User: An aromatic phenylalanine sits in a loop of my target, with a glutamate on one side and a tryptophan on the other. The target is a DUF3168 domain-containing protein from a Lachnospiraceae bacterium, and I have a 72-residue minibinder for it.

Target: MRYSEVYDALKETGLPVTYEFWENGDIPPLPYIVFTYPDNDDFIADNTNYSEIVTLQVGLYTKRRSVAVERGVENVLKQYFTPYRKTSDYVSADSLQETLYTLEVAING

Starting binder: DEAAAAGDDDRDREYEEIYAQFKLGQDQIMQELRDARRSGDDDADTRRDIRRAFRRLRKQFRARLRELRRRA

Here is the predicted structure of the unmutated complex.
Amino acid sequence: MRYSEVYDALKETGLPVTYEFWENGDIPPLPYIVFTYPDNDDFIADNTNYSEIVTLQVGLYTKRRSVAVERGVENVLKQYFTPYRKTSDYVSADSLQETLYTLEVAING
Amino acid sequence: DEAAAAGDDDRDREYEEIYAQFKLGQDQIMQELRDARRSGDDDADTRRDIRRAFRRLRKQFRARLRELRRRA
């Protein structure tokens, strides 16, 4: 899978999606998705002739936990990226919540 | 029956504080980006610094959450 295909797949959730941060300077209303590659600081392996396995972290940000929103993201993850691991907290506060999905992706040059 | 689970309130408050600090950190870094764009300094070096700041923020945020979960 190519790096650009990750963005396109996550957009199928219907949520705003960005890599690392919002380059236009404005954080969209919740919910939204931010994805990162924690092991590849400044590197994108676009020039190799062989596959590279990288860790992908998909952060879902919501005002409060939402089964419907989480299910929508998870349907996309199951379609394109399985298996994944879900990390979340059950918090009663009505604020900002992160549901973190961690998975490995084969990136082809 | 009358005994309140006061520990759950303290735990929820700790989560709220961690998430509040994360939101504050996000807003501060985004303000730095907006300021750089307004000044015409929105180049590759600025974007790299912003990206690194967000990586540090998320790393600290997630570490604080892991510590709180461990105490559960």
């Amino acid at each position: 899978m190519r790096y650009s295909e990750v963005y396109d797949a996550l957009k199928e959730t219907g949520l705003p999606v960005t890599y690392e941060f919002w380059e236009n300077g404005d954080i969209p209303p919740l919910p939204y998705i931010v994805f990162t590659y924690p092991d590849n600081d400044d590197f994108i392996a676009d020039n190799t002739n062989y596959s590279e396995i990288v860790t992908l972290q998909v952060g879902l940000y919501t005002k409060r936990r939402s089964v419907a929103v989480e299910r929508g993201v998870e349907n996309v993850l199951k379609q394109y990226f399985t298996p994944y691991r879900k990390t979340s907290d059950y918090v009663s506060a009505d604020s900002l919540q992160e549901t973190l999905y961690t998975l490995e992706v084969a990136i082809n040059g | 029956d009358e005994a309140a689970a006061a520990g759950d309130d303290d735990r929820d408050r700790e989560y709220e504080e961690i998430y509040a600090q994360f939101k504050l950190g996000q807003d501060q870094i985004m303000q730095e980006l907006r300021d750089a764009r307004r000044s015409g300094d929105d180049d590759a070096d600025t974007r790299r610094d912003i990206r690194r700041a967000f990586r540090r923020l998320r790393k600290q945020f997630r570490a604080r959450l892991r510590e709180l979960r461990r105490r559960a």

How does the binder sit?

Advisor: Every structure and every effect of a replacement here is computed, not measured. The binder's two helices cover that phenylalanine, target F21, and its loop from E20 to I27. They also reach target D41 and D42, and a patch running from D89 to L100. Each mutant is made from the incumbent, the best design so far, and compared with it.

User: Does Y19Q+F54S bind more tightly or more loosely than the start?

Advisor: Neither; it is predicted to bind about as well, so the start remains the incumbent. On helix 1, binder Y19 hydrogen-bonds to target D89 and lies along L96, Q97 and E98. Glutamine bonds instead to target S95 and the L96 backbone. On helix 2, serine gives up most of binder F54's contact with target F21. New polar contacts may offset the lost aromatic ones.

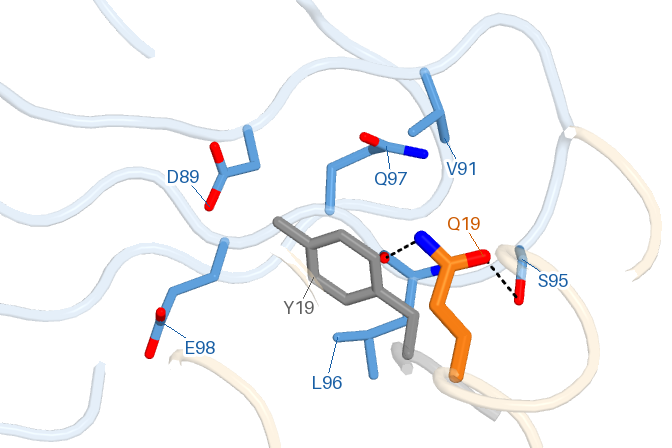
Binder Y19Q near target D89, S95 and L96, with the old side chain gray, the new one orange and target residues blue. Only one of the repeated predictions is pictured each time, with dashes for its possible hydrogen bonds; a bond that most other predictions lack is treated as absent in the text.

User: True or false: with D42Y+F54H, the binder no longer binds as well as the incumbent.

Advisor: False; it is predicted to bind better, and becomes the incumbent. Binder D42, in the loop between the helices, has no lasting target contact, whereas tyrosine there hydrogen-bonds to target E23. The change also removes a negative charge near an acidic surface. Histidine at binder 54 keeps the contact with target F21. This mutant alone cannot divide the credit.

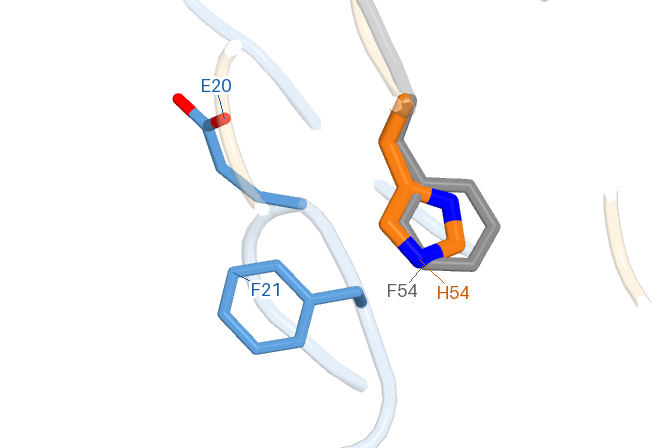
Binder F54H beside target E20 and F21.

User: Is R34T deleterious to binding?

Advisor: Yes, severely so in the prediction, which no longer places the binder reliably. Binder R34, on helix 1, rests against target G25 and hydrogen-bonds to its backbone. Threonine is probably too short to reach, and its branched side chain is less suited to a helix.

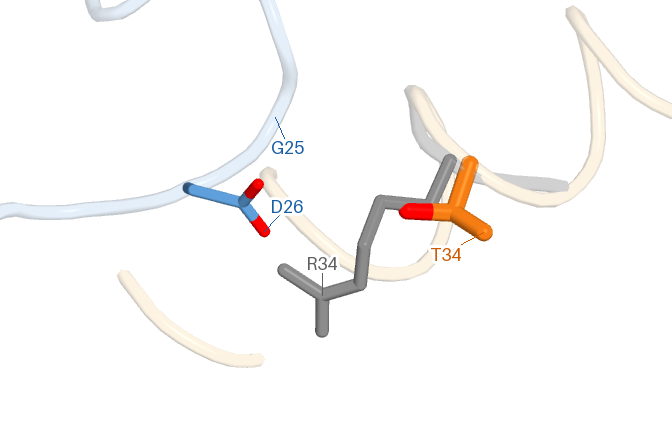
Binder R34T, overlaid on the incumbent's pose, near target G25 and D26.

User: Does D12F tighten or loosen binding?

Advisor: Predicted binding is far looser, with no dependable bound arrangement. Binder D12, on helix 1, only grazes target V91 and S92 in the incumbent. Phenylalanine trades a small charged group for a large hydrophobic ring, but so light a contact hardly explains a loss this large.

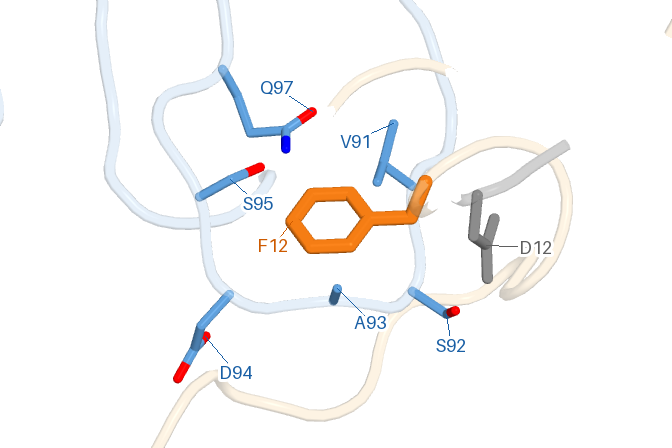
Binder D12F, overlaid on the incumbent's pose, near target V91, S92 and A93.

User: True or false: Y15E leaves the binder binding less well.

Advisor: True; it is expected to bind much less well, and its position on the target becomes uncertain. Binder Y15, on helix 1, lies against target D89 and V91 and hydrogen-bonds to D89. Glutamate removes the ring and brings a negative charge up to that aspartate, which likely repels it.

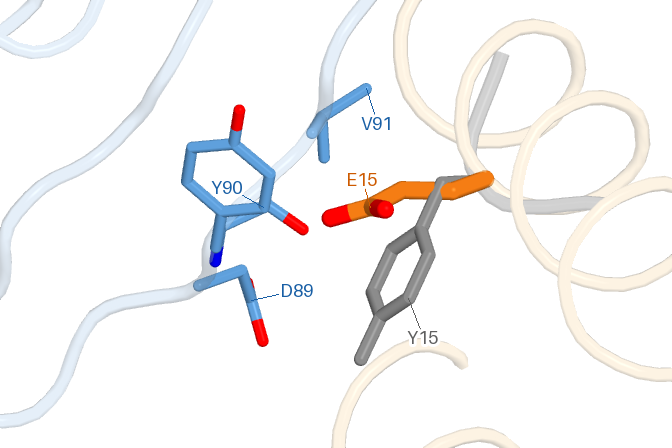
Binder Y15E, overlaid on the incumbent's pose, facing target D89, Y90 and V91.

User: Is E16Y+R58M harmful?

Advisor: Yes, the predicted harm is large, and no trustworthy complex emerges. Binder E16, on helix 1, touches target A93. Binder R58, on helix 2, forms a salt bridge with target E20 and a hydrogen bond to its backbone. Methionine can supply neither, though the tyrosine could equally be responsible.

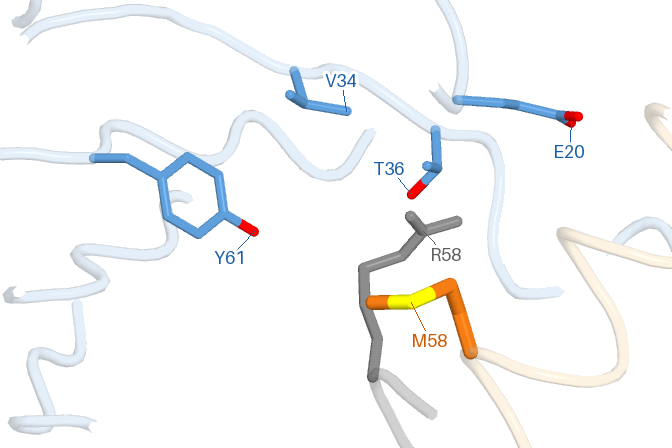
Binder R58M among target E20, V34, T36 and Y61.

User: With D12S, is binding tighter or looser?

Advisor: Far looser, by prediction, again without a settled pose. Serine is small and polar, so bulk cannot account for both results at binder 12. Both replacements remove the aspartate's charge, which might steady helix 1 through nearby binder arginines. That is conjecture; the faint contact with target V91 and S92 offers no explanation.

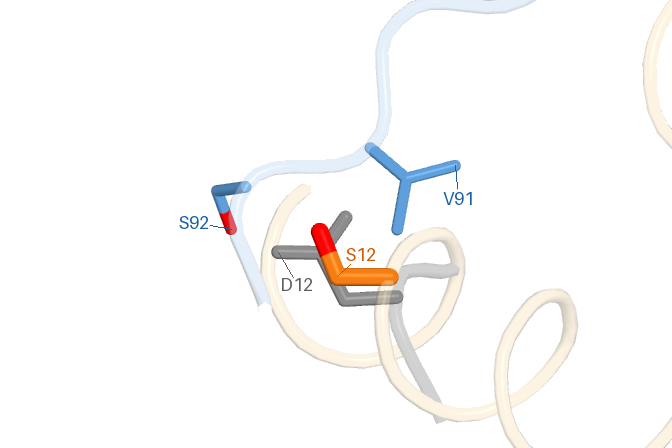
Binder D12S, overlaid on the incumbent's pose, next to target V91 and S92.

User: True or false: Y15E+R55N falls short of the incumbent.

Advisor: True; it is predicted to fall far short, with no reliable placement. Binder R55, on helix 2, forms salt bridges with target E20 and D41 and hydrogen-bonds to the backbone of target Y37 and N40. Asparagine lacks that charge and reach. Yet Y15E alone already causes such a loss, so the cost of R55N is unknown.

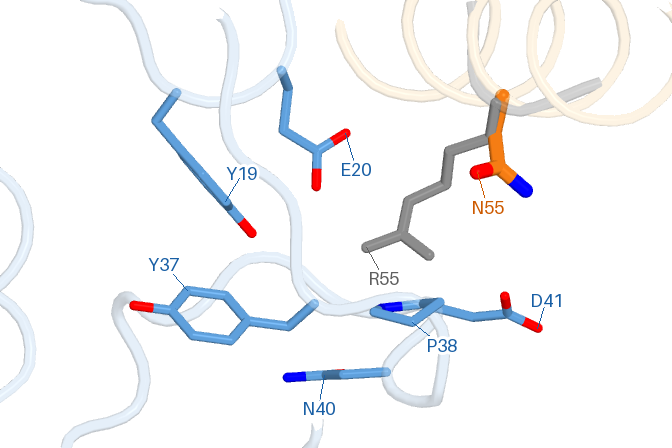
Binder R55N, overlaid on the incumbent's pose, near target E20, Y37, N40 and D41.

User: Is E16F+R47H deleterious?

Advisor: Yes, strongly so in the model, which cannot dock the mutant with confidence. Binder R47, on helix 2, leans on target F21 and pairs its charge with E23. Histidine is shorter and mostly neutral, so it probably forfeits that pairing. Binder E16, beside target A93, also turns aromatic again, and either change could be to blame.

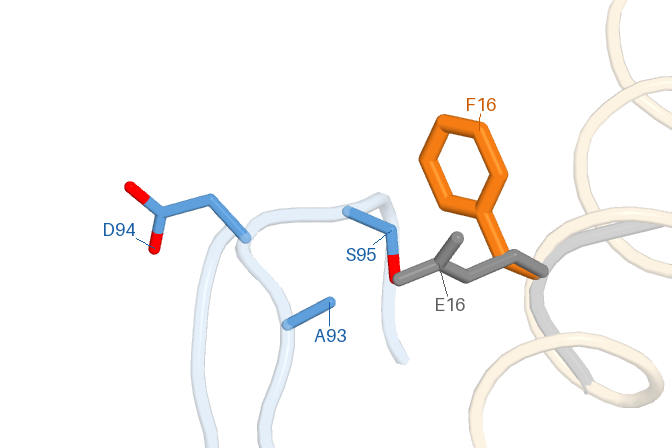
Binder E16F, overlaid on the incumbent's pose, by target A93, D94 and S95.

User: Does M30Q bind more tightly or more loosely?

Advisor: More tightly, the prediction says, and it becomes the incumbent, keeping Y42 and H54. Binder M30, on helix 1, nestles against target W22, G25 and I27. Glutamine stays against G25 and I27 and adds hydrogen bonds to the backbone of W22 and G25. The loop seems to reward a side chain of similar length that can satisfy its exposed backbone groups.

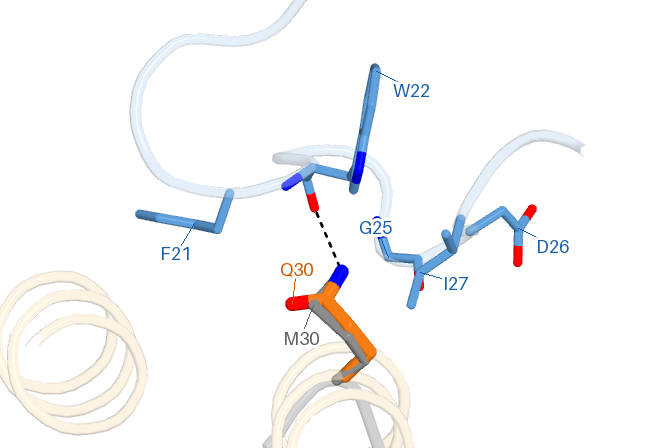
Binder M30Q against target W22, G25 and I27.

User: True or false: with H54F, the binder no longer matches the incumbent.

Advisor: True; it is predicted to bind less well. Restoring phenylalanine with Y42 still present shows that histidine itself is favored in this background. Both rings contact target F21, so the local contacts don't explain why, though a polar ring may better suit nearby target E20. Farther away, binder Y15 and Y19 lose their hydrogen bonds to target D89.

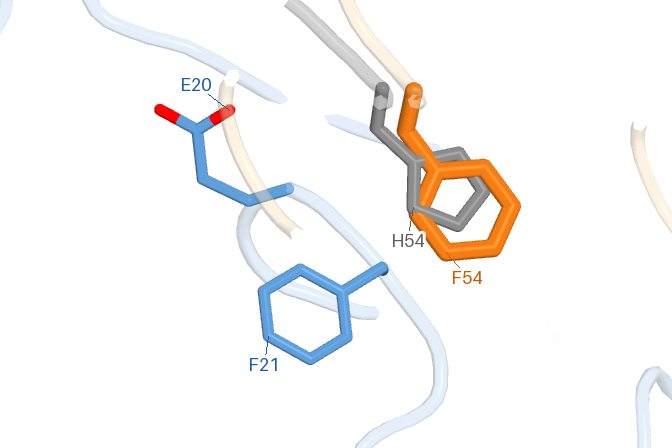
Binder H54F beside target E20 and F21.

User: Does R48Q hurt binding?

Advisor: No, it is predicted to be neutral, and the incumbent stays. Neither arginine nor glutamine at this helix 2 position holds a steady target contact. Binder R51 loses its salt bridge to target D42 at no evident cost.

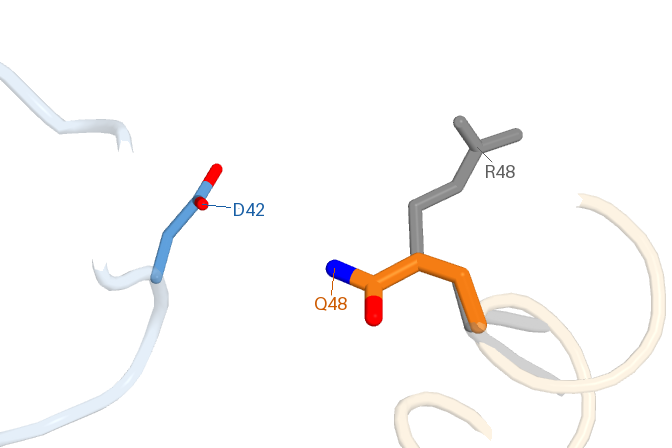
Binder R48Q near target D42.

User: Is R51V a tighter or a looser binder?

Advisor: Looser, as modelled. Binder R51, on helix 2, lies against target E20 and F21, forms salt bridges with E20, D41 and D42, and hydrogen-bonds to the D41 backbone. Valine still touches target E20, F21 and D42 but leaves their acidic neighborhood with one less positive partner, the likely cause. Binder Y15 also slips off target D89.

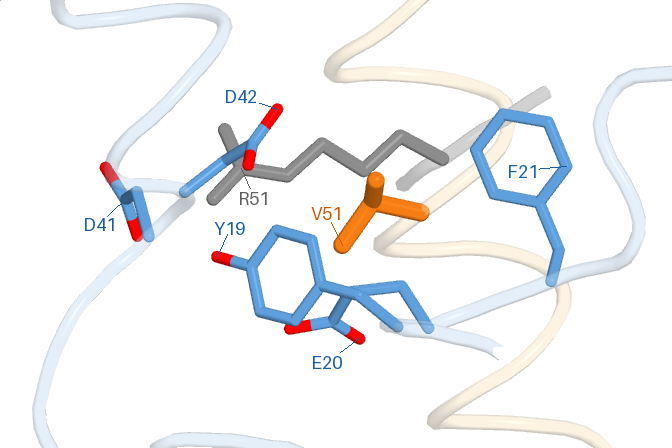
Binder R51V among target E20, F21, D41 and D42.

User: True or false: F61Q+R62Q weakens binding.

Advisor: True; the predicted weakening is large, and the pose becomes doubtful. Both positions are on helix 2, over the target's strands. Binder F61 rests on target E98, while binder R62 forms a salt bridge with E98, hydrogen-bonds to Q57 and touches L100. The glutamines remove a ring and a charge together, so their effects cannot be separated.

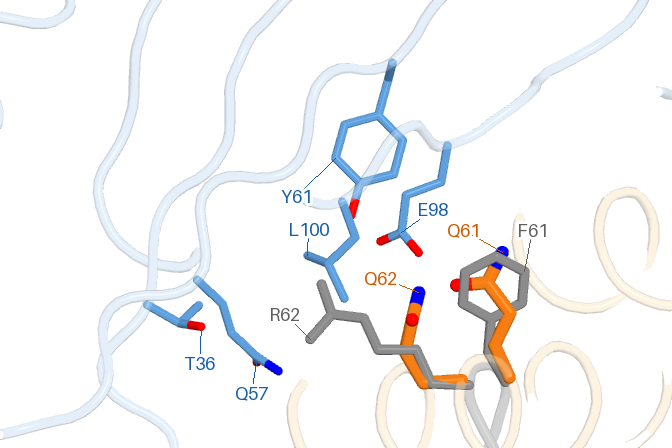
Binder F61Q and R62Q, overlaid on the incumbent's pose, over target Q57, E98 and L100.

User: Is L33F+L65I detrimental?

Advisor: Yes, it is predicted to be detrimental. On helix 1, binder L33 fits against target F21, E23 and G25; phenylalanine keeps the first two and loses G25. On helix 2, isoleucine presses closer to target D89 than binder L65 does, and binder Y15 loses its hold on that aspartate. Crowding at either place is plausible.

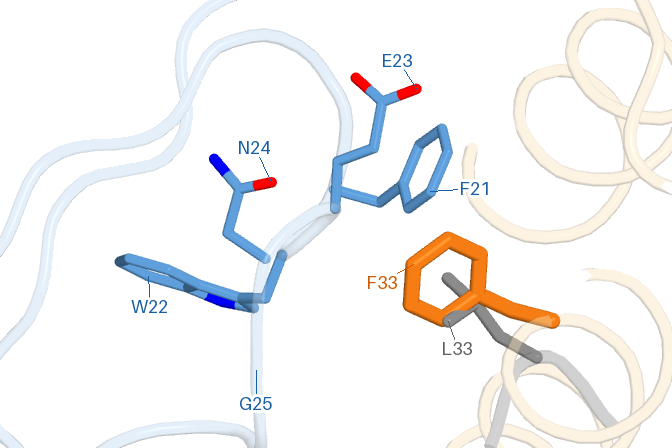
Binder L33F along target F21, E23 and G25.

User: Does R58H make binding tighter or looser?

Advisor: Looser, according to the prediction. Binder R58 lies along target E20 and hydrogen-bonds to its backbone, whereas histidine merely brushes target E20, V34 and Y61. The position appears to need a long hydrogen-bond donor, which would also fit the earlier mutant containing R58M.

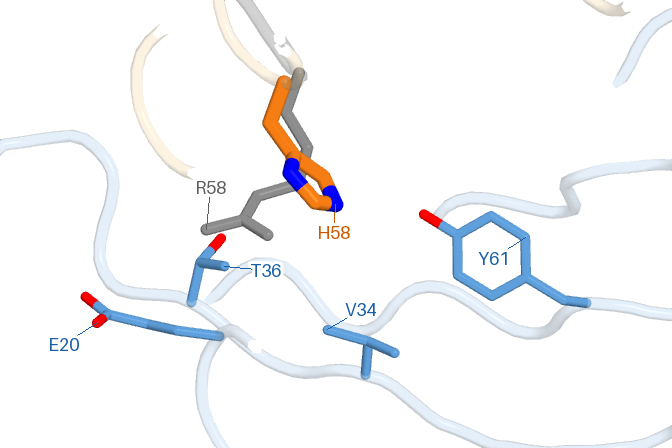
Binder R58H near target E20, V34 and Y61.

User: True or false: E16R binds less well than the incumbent.

Advisor: True; it is expected to bind far less well, with no credible pose. Binder E16's modest contact with target A93 does not explain that. Tyrosine, phenylalanine and arginine are all larger and all remove the negative charge, so size or charge may matter, though only arginine is tested alone. Adding positive charge evidently does not help everywhere on this acidic target.

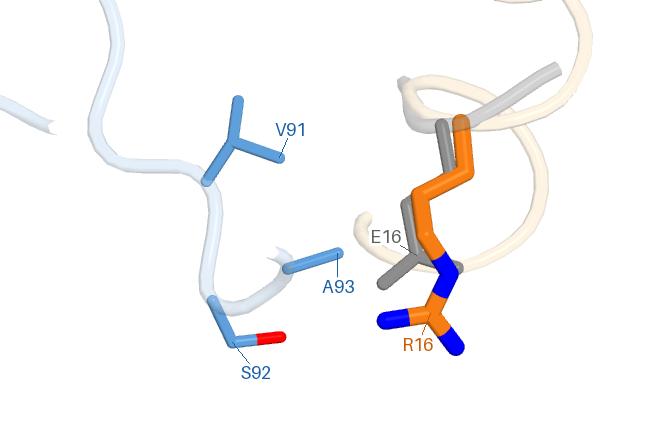
Binder E16R, overlaid on the incumbent's pose, near target V91, S92 and A93.

User: Is R62K deleterious?

Advisor: Yes, it is predicted to be highly deleterious, leaving the binder without a secure placement. Lysine preserves the charge but lacks arginine's flat, forked tip, which probably lets binder R62 engage target Q57 and E98 at once while lying against L100. A need for that geometry would also fit the mutant containing R62Q.

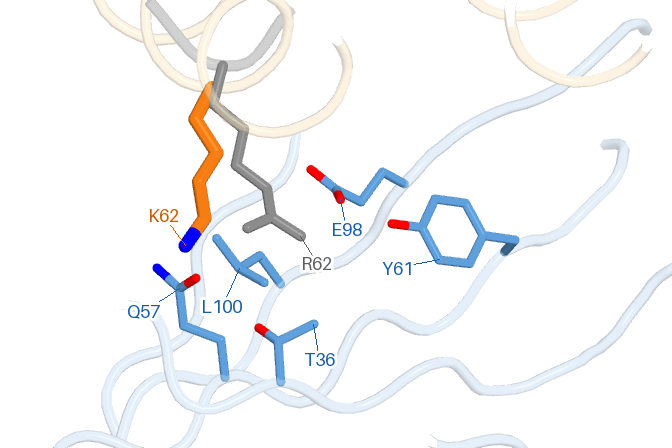
Binder R62K, overlaid on the incumbent's pose, near target Q57, E98 and L100.

User: Does G7N+R48Q bind more tightly or more loosely?

Advisor: Neither; predicted binding is about the same, and the incumbent stays. Binder position 7, early in helix 1, has no steady target contact as glycine or asparagine. Binder Q48 now hydrogen-bonds to target D42, but that bond is absent with R48Q alone and brings no clear gain.

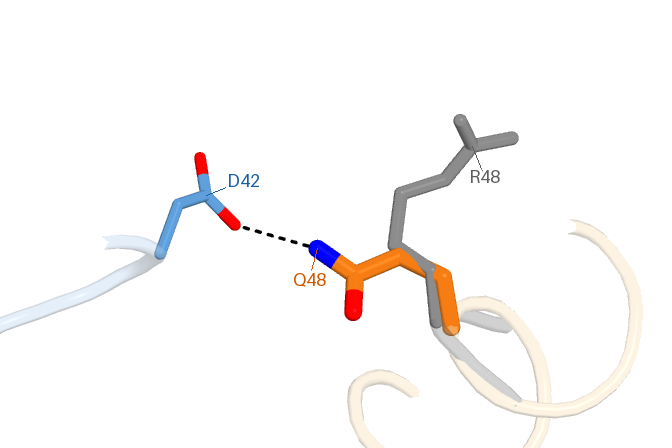
Binder R48Q and target D42 in the G7N+R48Q mutant.

User: Which design comes out best overall?

Advisor: The start with M30Q+D42Y+F54H. It is predicted to bind far better than the start, with a confidently modelled interface.

Final binder: DEAAAAGDDDRDREYEEIYAQFKLGQDQIQQELRDARRSGDYDADTRRDIRRAHRRLRKQFRARLRELRRRA

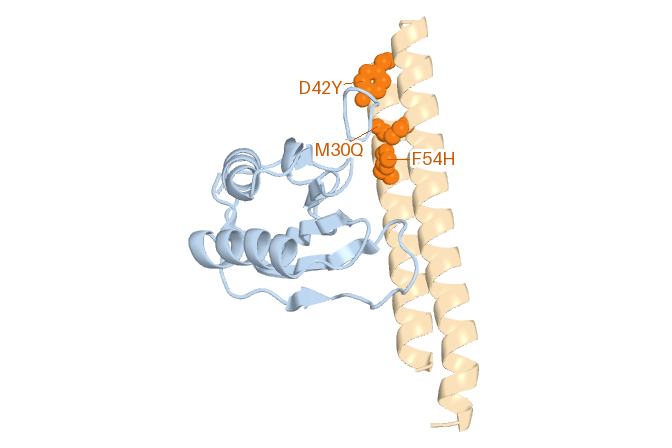
The final complex, with the target pale blue, the binder pale orange and the side chains that differ from the start as orange spheres.

User: What does this target want from a binder?

Advisor: The predictions favor surrounding target F21 with binder L33, I50 and H54, and offering the rest of that loop hydrogen bonds. Binder Q30 and R34 reach its backbone, and Y42 reaches target E23, although Y42 is never tested alone.

They favor long, positive side chains along helix 2: R51 for target E20, D41 and D42, R58 for E20, and specifically arginine at 62 for Q57 and E98. Binder R47 and R55 make salt bridges too, but their individual worth is unresolved. On helix 1, they favor tyrosine at 15 against target D89 and V91, and keeping binder D12 and E16 despite their sparse contacts. Binder positions 7 and 48 appear tolerant.

The changes to avoid, by these predictions, are an acid facing target D89, shorter side chains at binder 34, 51 or 58, loss of the acids at binder 12 or 16, and lysine as a stand-in for binder R62.